The starting design is an antibody Fv that sits over an exposed loop of its target, a PTS EIIB type-2 domain-containing protein from Bacillota. Every structure and binding outcome described here is a computational prediction, not a measurement.

Target: MKTTFNVLTVCGSGTVSSTMVAEKLKEVLAEKGYTIVTTEVKPTQVESYAELGTYDFIAYTTPIPGNLGIPAINAVGFLTGFDEEGFIEEVLKVIQTINS

Starting design: VH: QVQLVQSGAEVKKPGASVKVSCKASGYTFTKYLMHWVRQAPGQGLEWMGYIFPGRGKIKYNEKFKGKATMTSDTSASTAYMELSSLRSDDTAVYYCARHPYDSYSGLDYWGQGTTVTVSS VL: DIVMTQSPSTLSASVGDRVTITCKASQSVILFLAWYQQKPGKAPKLLISDVTTLQSGVPSRFSGSGSGTEFTLTISSLQPDDFATYFCQQLLPASATFGQGTKLEIK

Here is the predicted structure of the unmutated complex.
Amino acid sequence: MKTTFNVLTVCGSGTVSSTMVAEKLKEVLAEKGYTIVTTEVKPTQVESYAELGTYDFIAYTTPIPGNLGIPAINAVGFLTGFDEEGFIEEVLKVIQTINS
Amino acid sequence: QVQLVQSGAEVKKPGASVKVSCKASGYTFTKYLMHWVRQAPGQGLEWMGYIFPGRGKIKYNEKFKGKATMTSDTSASTAYMELSSLRSDDTAVYYCARHPYDSYSGLDYWGQGTTVTVSS
Amino acid sequence: DIVMTQSPSTLSASVGDRVTITCKASQSVILFLAWYQQKPGKAPKLLISDVTTLQSGVPSRFSGSGSGTEFTLTISSLQPDDFATYFCQQLLPASATFGQGTKLEIK
């Protein structure tokens, strides 16, 4: 059963840093027994990083291309707090799929 | 096209209640927040709170707790706001407004407003 | 709660003028700052989201800027259609408060 996950965090220029999403995600998932390792990229880099095949999912706060070959989850509601529950629900579904 | 259509103007006496409706069309109702904003005559905009129909989540401005009750009917794509124990200073235009919270947007579509007049 | 303070409360200007409206937050808002235009008897209209992003159909003479706790709306060359009341708003979940408004009047 996998307990460590590699996550690509994507934030655009002039928006809240993907570091804030990364730190919040690590904290919340640690409470559930998971270790989250994050790599922060800009939207222009996301395709090339996704192609490496080493990331489990993407958490984004700015628009990104579709069809990147790994799950991509909108993190704006998580960052702002308007829908933290919905974002975590989607993350846990991805983890569940990986561990099935 | 996104559209928010509110119920018609209301004239009420002090102590009565009023329920304003906001019918949404042109989008998936459960995927967006709905805010309520009031504007007393000659005054600015005052945020009252929001409802998230998809989660059943409601947030009130503390000023309006006990005064306003927000609900929704997802089968009718309609948000409601009820004001109780009306006073003359509740006289205002009440707006519903959609919030696409997952894209950093402001309140992108607004209802036409519902005028509530409270007079003795 | 985050208090949003606009200045000036009223601004008199002529067609063709460059005008600037300021909005100050009592504490830092992330990027959830929007600007609205409201004409008498009408619902507000969203002009700008996330500090700088113009909504579709908004003329390019409108621009937003700012960082930290201070934000501005600029109209580079006033047109007759621009005489209205303008509001800023922060959109955080705890409270989504508006500034008190700035009435832009013809001189």

Numbering runs sequentially along each chain and follows no antibody scheme. Antibody residues are marked heavy or light, and all others belong to the target.

The interface centres on target Phe82, which is surrounded by heavy Leu33, heavy Tyr50, heavy His99, heavy Tyr101 and light Pro93. Next to it lies an acidic patch, where heavy Arg55 forms salt bridges with Asp83 and Glu89, heavy Lys57 pairs with Glu85, and heavy Phe52 rests against Asp83. From CDR-H3, the backbone of heavy Asp102 hydrogen-bonds to Asn74, and heavy Tyr104 reaches Thr61 and Val76. Light Leu31 lies against Thr15, and light Phe32 against Thr80.

The predicted outcome of heavy Y101P for engagement of the target is a large improvement. The proline keeps the tyrosine's contacts with Phe82 and Asp83 but gives up its hydrogen bond to Asp83. Heavy Lys57 also loses its bond to the Phe82 backbone, while heavy Tyr104 picks up Thr80. These contacts hardly explain such a gain, so perhaps the proline stiffens CDR-H3 in a shape that fits. This design becomes the current lead.

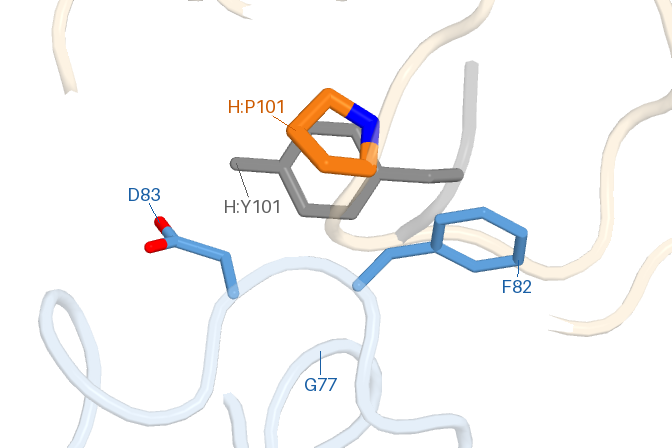
Heavy Y101P, with the old side chain in gray, the new one in orange, and target Gly77, Phe82 and Asp83 in blue. The close-ups each come from a single predicted structure, whose polar contacts are dashed; some don't hold up in repeat predictions, and the text doesn't count them.

For binding to the target, heavy P53A is predicted to be inconsequential. Neither proline nor alanine at this CDR-H2 position makes lasting contact with the target, and the loop apparently manages without the ring. The current lead stays.

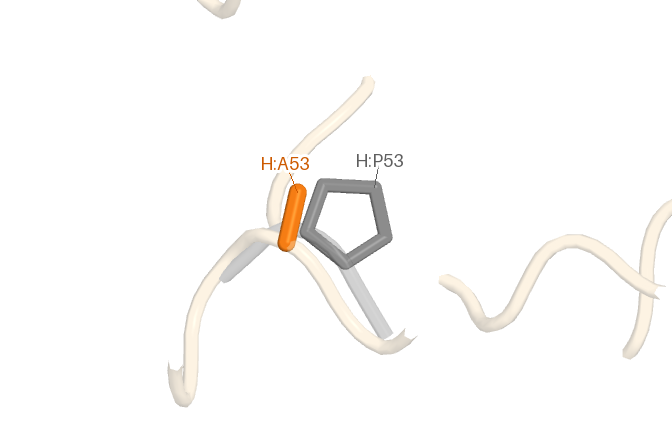
Heavy P53A, with no target residue near enough to draw.

When it comes to heavy S105E/light L31T, modelled binding stays about where it was. Both positions are off the interface before and after, since light Leu31 no longer holds Thr15 in the current lead. The new side chains find no partners, and neither is kept.

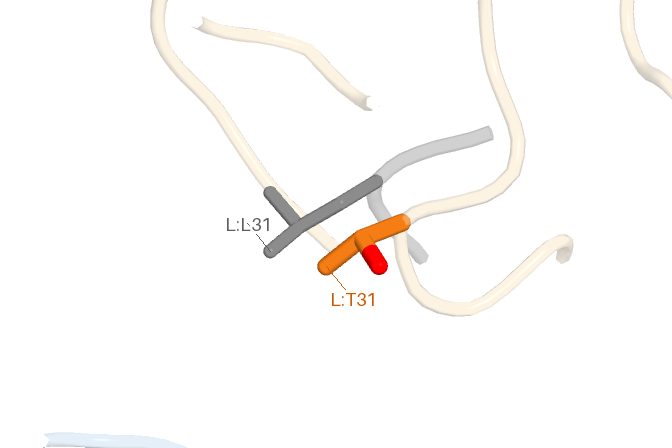
Light L31T, with no target residue within drawing range.

Heavy F52Y/light P93T shows essentially no change in predicted affinity. Heavy Tyr52 stays against Asp83 and adds a hydrogen bond to it. In CDR-L3, light Thr93 trades the proline's packing against Thr80, Gly81 and Phe82 for a main-chain hydrogen bond with Thr80. Heavy Asp102 also comes close to the like-charged Asp83. Gains and costs may cancel, and the pair is dropped.

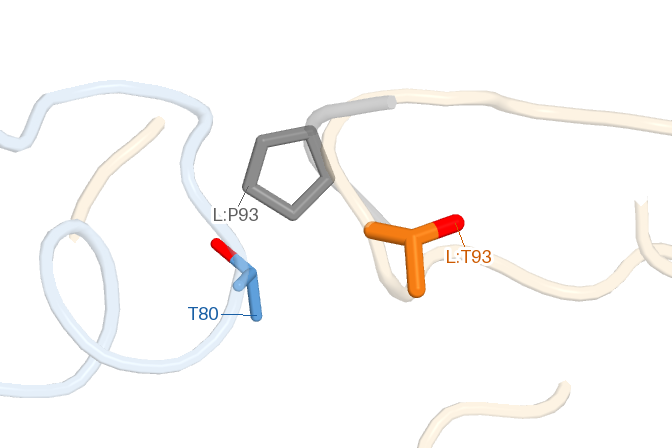
Light P93T beside target Thr80, with the old binder laid onto the new pose.

When heavy S103Y/light F32Q/light P93T is introduced into the current lead, predicted binding is greatly weakened. Heavy Ser103 only grazes Val76, whereas the tyrosine spreads over Val76, Gly77, Phe82 and Asp83. Both new light-chain residues keep just a faint hold on Thr80. The Fv shifts, taking heavy Pro101 off Phe82 and Asp83 and breaking the bond from heavy Tyr104 to Thr61. Crowding in CDR-H3 and loss of the light-chain aromatic are both plausible causes, and this design cannot separate them.

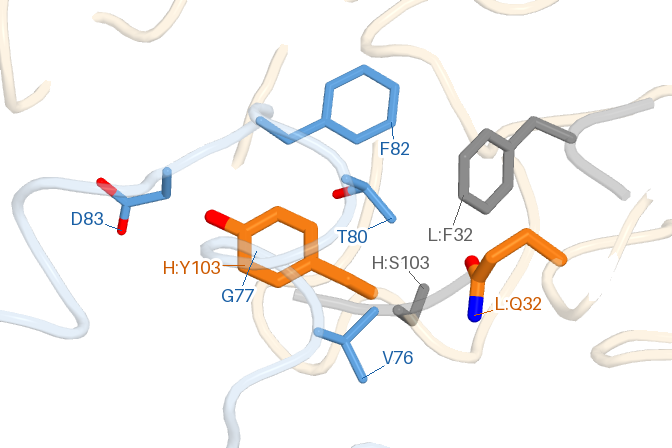
Heavy S103Y and light F32Q with target Val76, Gly77, Thr80, Phe82 and Asp83.

The computed outcome of heavy D102N is no real change. The asparagine preserves the backbone hydrogen bond to Asn74 and adds a bond to the Gly77 backbone, as an amide donor can. Removing a negative charge near an acidic patch is reasonable chemistry, but alone it does not displace the current lead.

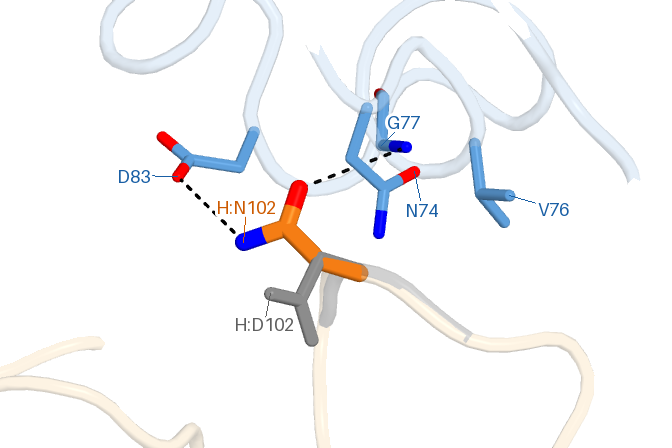
Heavy D102N with target Asn74, Val76, Gly77 and Asp83.

For predicted binding, light P93T on its own is neutral. It again exchanges packing against Thr80, Gly81 and Phe82 for a main-chain bond to Thr80, and heavy His35 meets Phe82 as heavy Pro101 leaves it. The mutation is not kept. Since the result matches the earlier pair, the extra hydrogen bond from heavy Tyr52 seems to add little.

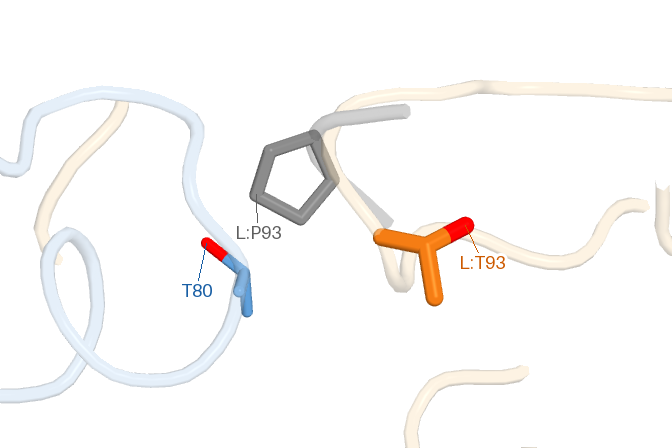
Light P93T and target Thr80, with the old binder superposed on the new pose.

Now, with heavy F52K, modelled binding gets worse. The lysine lies against Asp83 as the phenylalanine does and forms a salt bridge with it, but heavy Arg55 loses its own bridge to that residue. Heavy Tyr104 also loses its packing against Thr61. The new charge probably competes for an acid that already has a partner, while sacrificing an aromatic surface that tyrosine preserves.

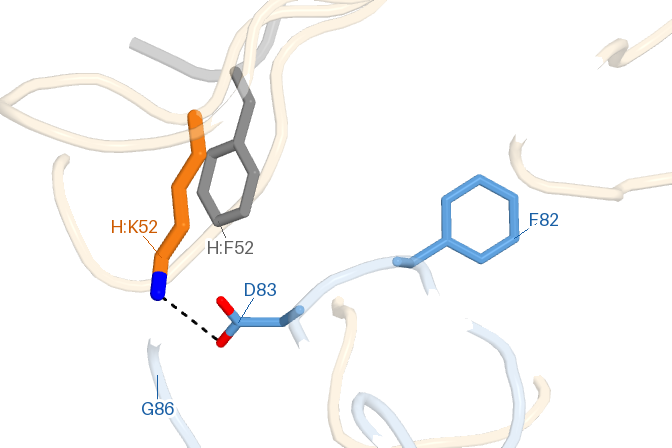
Heavy F52K with target Phe82, Asp83 and Gly86.

Heavy Y104S brings a loss in predicted affinity. In the current lead, this tyrosine hydrogen-bonds to the Thr61 backbone and covers Thr61, Val76, Leu79 and Thr80. Serine holds none of them. It still has a hydroxyl, but presumably lacks the length to deliver it and the carbon surface to cover this largely nonpolar patch.

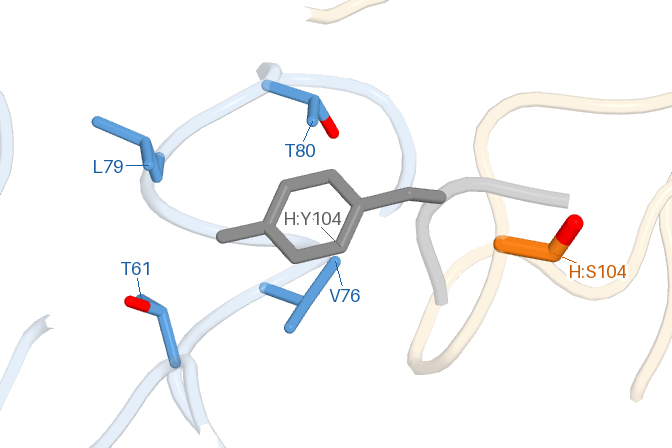
Heavy Y104S with target Thr61, Val76, Leu79 and Thr80.

When light L92D is introduced, computed binding is left essentially unchanged. Leucine and aspartate both merely brush Phe82. Nearby, light Phe32 moves from Thr80 to Phe82, and light Leu31 takes over Thr80. The charge is probably tolerated because it stays at the rim. The current lead keeps its leucine.

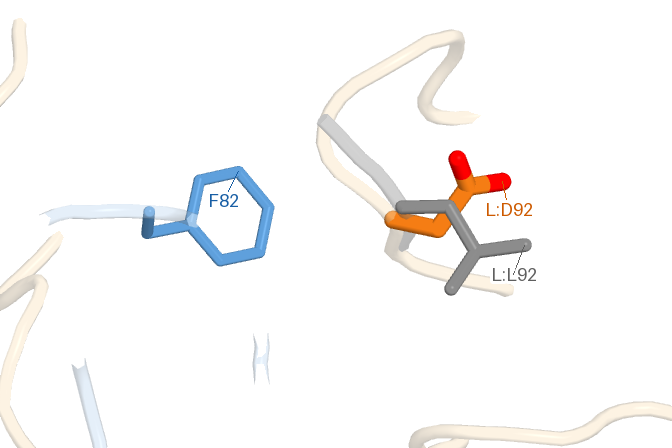
Light L92D beside target Phe82.

The predicted outcome of heavy S103I is no appreciable change. Isoleucine skims Val76 just as serine does, so its greater hydrophobic surface goes largely unused. Heavy Pro101 and heavy Lys57 gain hydrogen bonds to the target backbone, while heavy Tyr104 loses its bond to Thr61. The mutation is set aside.

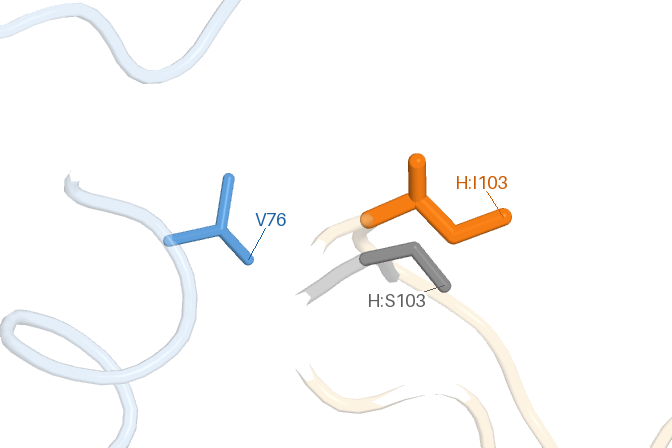
Heavy S103I beside target Val76.

For binding to the target, heavy R55K/heavy H99V/light P93N is predicted to be harmful. Heavy Lys55 keeps the bridge to Asp83 but loses the arginine's contacts with Glu85 and Glu89. Heavy Val99 fails to reach Phe82, and light Asn93 replaces the proline's packing with a main-chain bond to Thr80. The Fv shifts, and heavy Pro101 leaves Phe82 and Asp83. Both the charge network and the pocket around Phe82 are thinned, so no single mutation can be blamed.

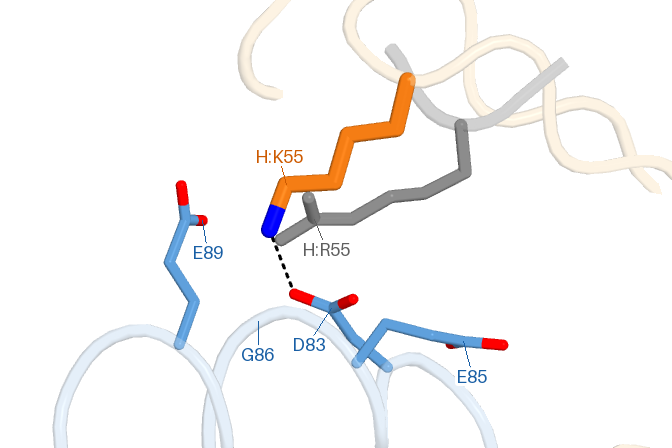
Heavy R55K with target Asp83, Glu85, Gly86 and Glu89.

When it comes to light L91S, modelled binding gets worse. The serine actually sits more firmly against Phe82 than the leucine does, and the only contact lost is between heavy Tyr104 and Thr80, which also disappears in neutral designs. The contacts do not explain this result. The leucine may help support the neighbouring loops.

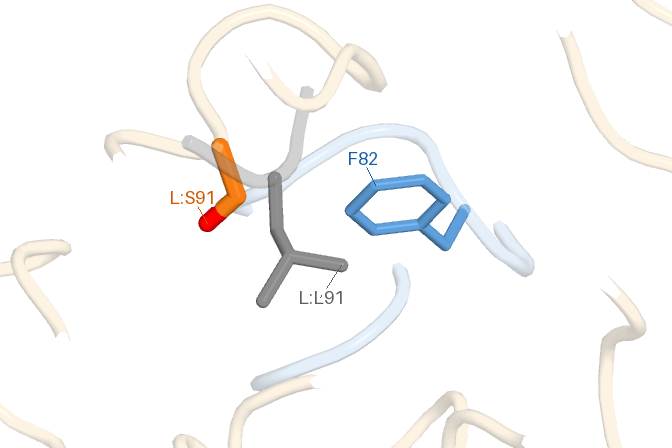
Light L91S beside target Phe82.

Heavy Y50V/heavy D102P gives a large loss in predicted affinity. The Fv cannot be placed reliably on the target, so there are no new contacts to read. In the current lead, heavy Tyr50 flanks Phe82 and the backbone of heavy Asp102 bonds to Asn74. Valine could open the pocket, and proline, which has no amide hydrogen and restricts the backbone, could disrupt that bond.

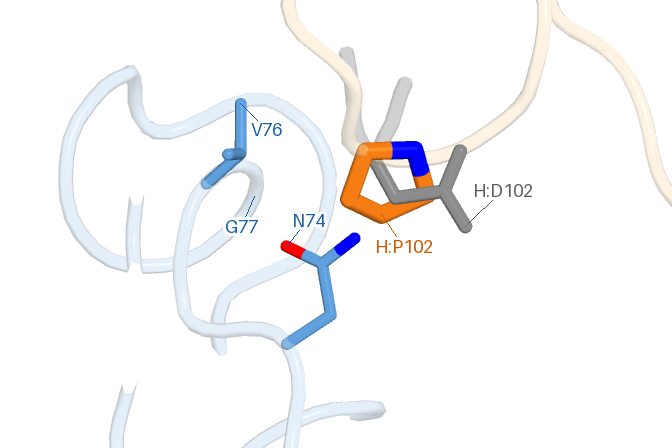
Heavy D102P with target Asn74, Val76 and Gly77.

When heavy Y50W/heavy S103M/light L92F is introduced into the current lead, predicted binding is weakened. Locally, each mutation looks productive. Heavy Trp50 stays on Phe82, heavy Met103 engages Val76 and Phe82, and light Phe92 reaches Met20, Leu79 and Thr80. Yet the Fv moves, and heavy Pro101 loses both Phe82 and Asp83. The added bulk around Phe82 may displace a fit that already works.

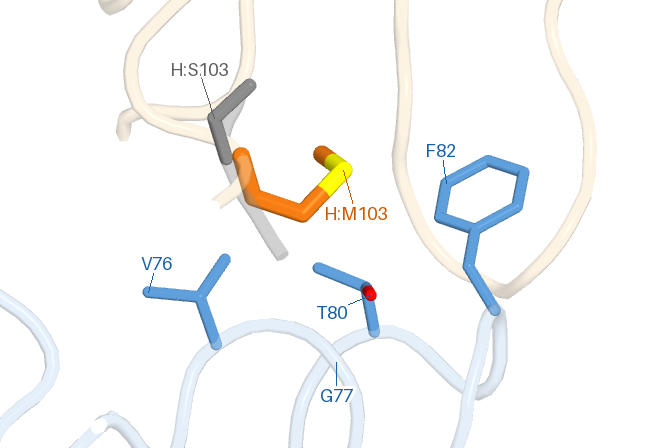
Heavy S103M with target Val76, Gly77, Thr80 and Phe82.

The computed outcome of heavy D102N/light I30L/light L92F is an improvement. Heavy Asn102 keeps the Asn74 bond and adds hydrogen bonds to the Gly77 backbone and to Asp83. Light Phe92 leaves the leucine's marginal place beside Phe82 to lie across Met20, Leu79 and Thr80, a surface well suited to an aromatic ring. Light Leu30 just reaches Val16, Ser17 and Met20, where isoleucine makes no lasting contact, and light Ala94 gains a main-chain bond with Thr80.

The wider light-chain footprint is an attractive explanation. However, heavy D102N is neutral alone and light L92F also appears in a losing design, so the credit belongs to the combination. All three mutations pass into the current lead.

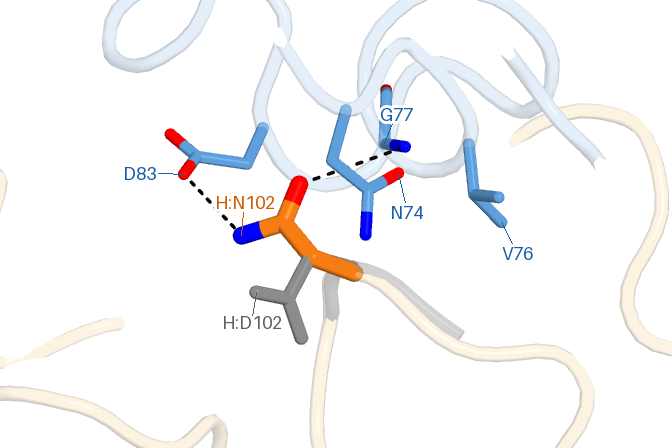
Heavy D102N among target Asn74, Val76, Gly77 and Asp83.

For binding to the target, heavy Y104K/light L31T is predicted to be beneficial. Heavy Lys104 keeps the tyrosine's bond to the Thr61 backbone and its contact with Val76, and also lies against Thr61. Unlike serine, lysine has a long nonpolar stem with a donor at its tip, which may be what this position needs. Light Thr31 gives up the leucine's slight contact with Ser13. That mutation was part of a neutral pair earlier, which hints at the lysine as the cause without isolating it. Both are carried forward.

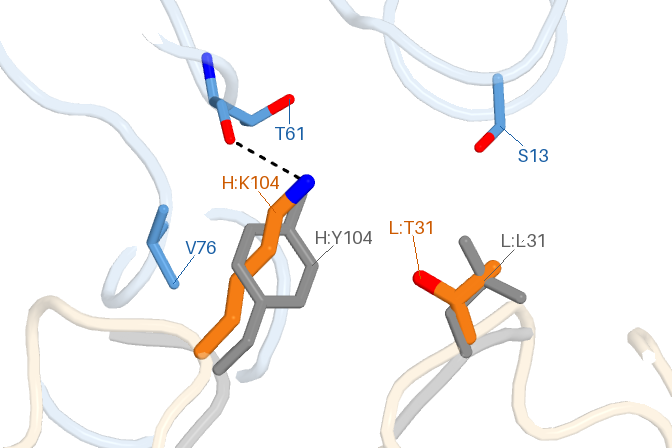
Heavy Y104K and light L31T with target Ser13, Thr61 and Val76.

The best design overall carries heavy Y101P/D102N/Y104K and light I30L/L31T/L92F. It is predicted to bind far better than the starting design, and its interface is modelled with confidence.

Final design: VH: QVQLVQSGAEVKKPGASVKVSCKASGYTFTKYLMHWVRQAPGQGLEWMGYIFPGRGKIKYNEKFKGKATMTSDTSASTAYMELSSLRSDDTAVYYCARHPPNSKSGLDYWGQGTTVTVSS VL: DIVMTQSPSTLSASVGDRVTITCKASQSVLTFLAWYQQKPGKAPKLLISDVTTLQSGVPSRFSGSGSGTEFTLTISSLQPDDFATYFCQQLFPASATFGQGTKLEIK

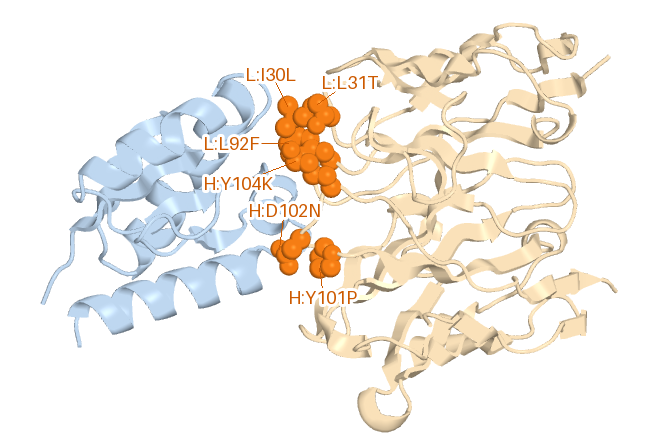
The whole final complex, with the target in pale blue, the binder in pale orange and the side chains that differ from the start as orange spheres.

The predictions favor a binder that encloses target Phe82 with nonpolar and aromatic side chains, here heavy Leu33, heavy Tyr50, heavy His99, heavy Pro101 and light Leu91. That proline is the one mutation shown to give a large predicted gain by itself. The acidic patch of Asp83, Glu85 and Glu89 is well served by heavy Arg55 and heavy Lys57, with an aromatic at heavy 52 and a neutral amide at heavy 102. Heavy 104 appears to need a long side chain that can cross Val76 and donate a hydrogen bond to the Thr61 backbone. Hydrophobic residues at light 30 and light 92, favored in combination with that amide, extend the interface onto Met20 and Leu79.

The predictions argue against shrinking heavy 104 or light 91 to serine and against a competing positive charge at heavy 52. With less certainty, because the mutations come in groups, they also disfavor proline at heavy 102, losing heavy Arg55 or light Phe32, stripping the pocket at heavy 50 or heavy 99, and crowding Phe82 with large residues at heavy 50 or heavy 103. An extra hydrogen bond or salt bridge is not enough by itself, and the favored designs add contacts while keeping heavy Pro101 seated against the target loop.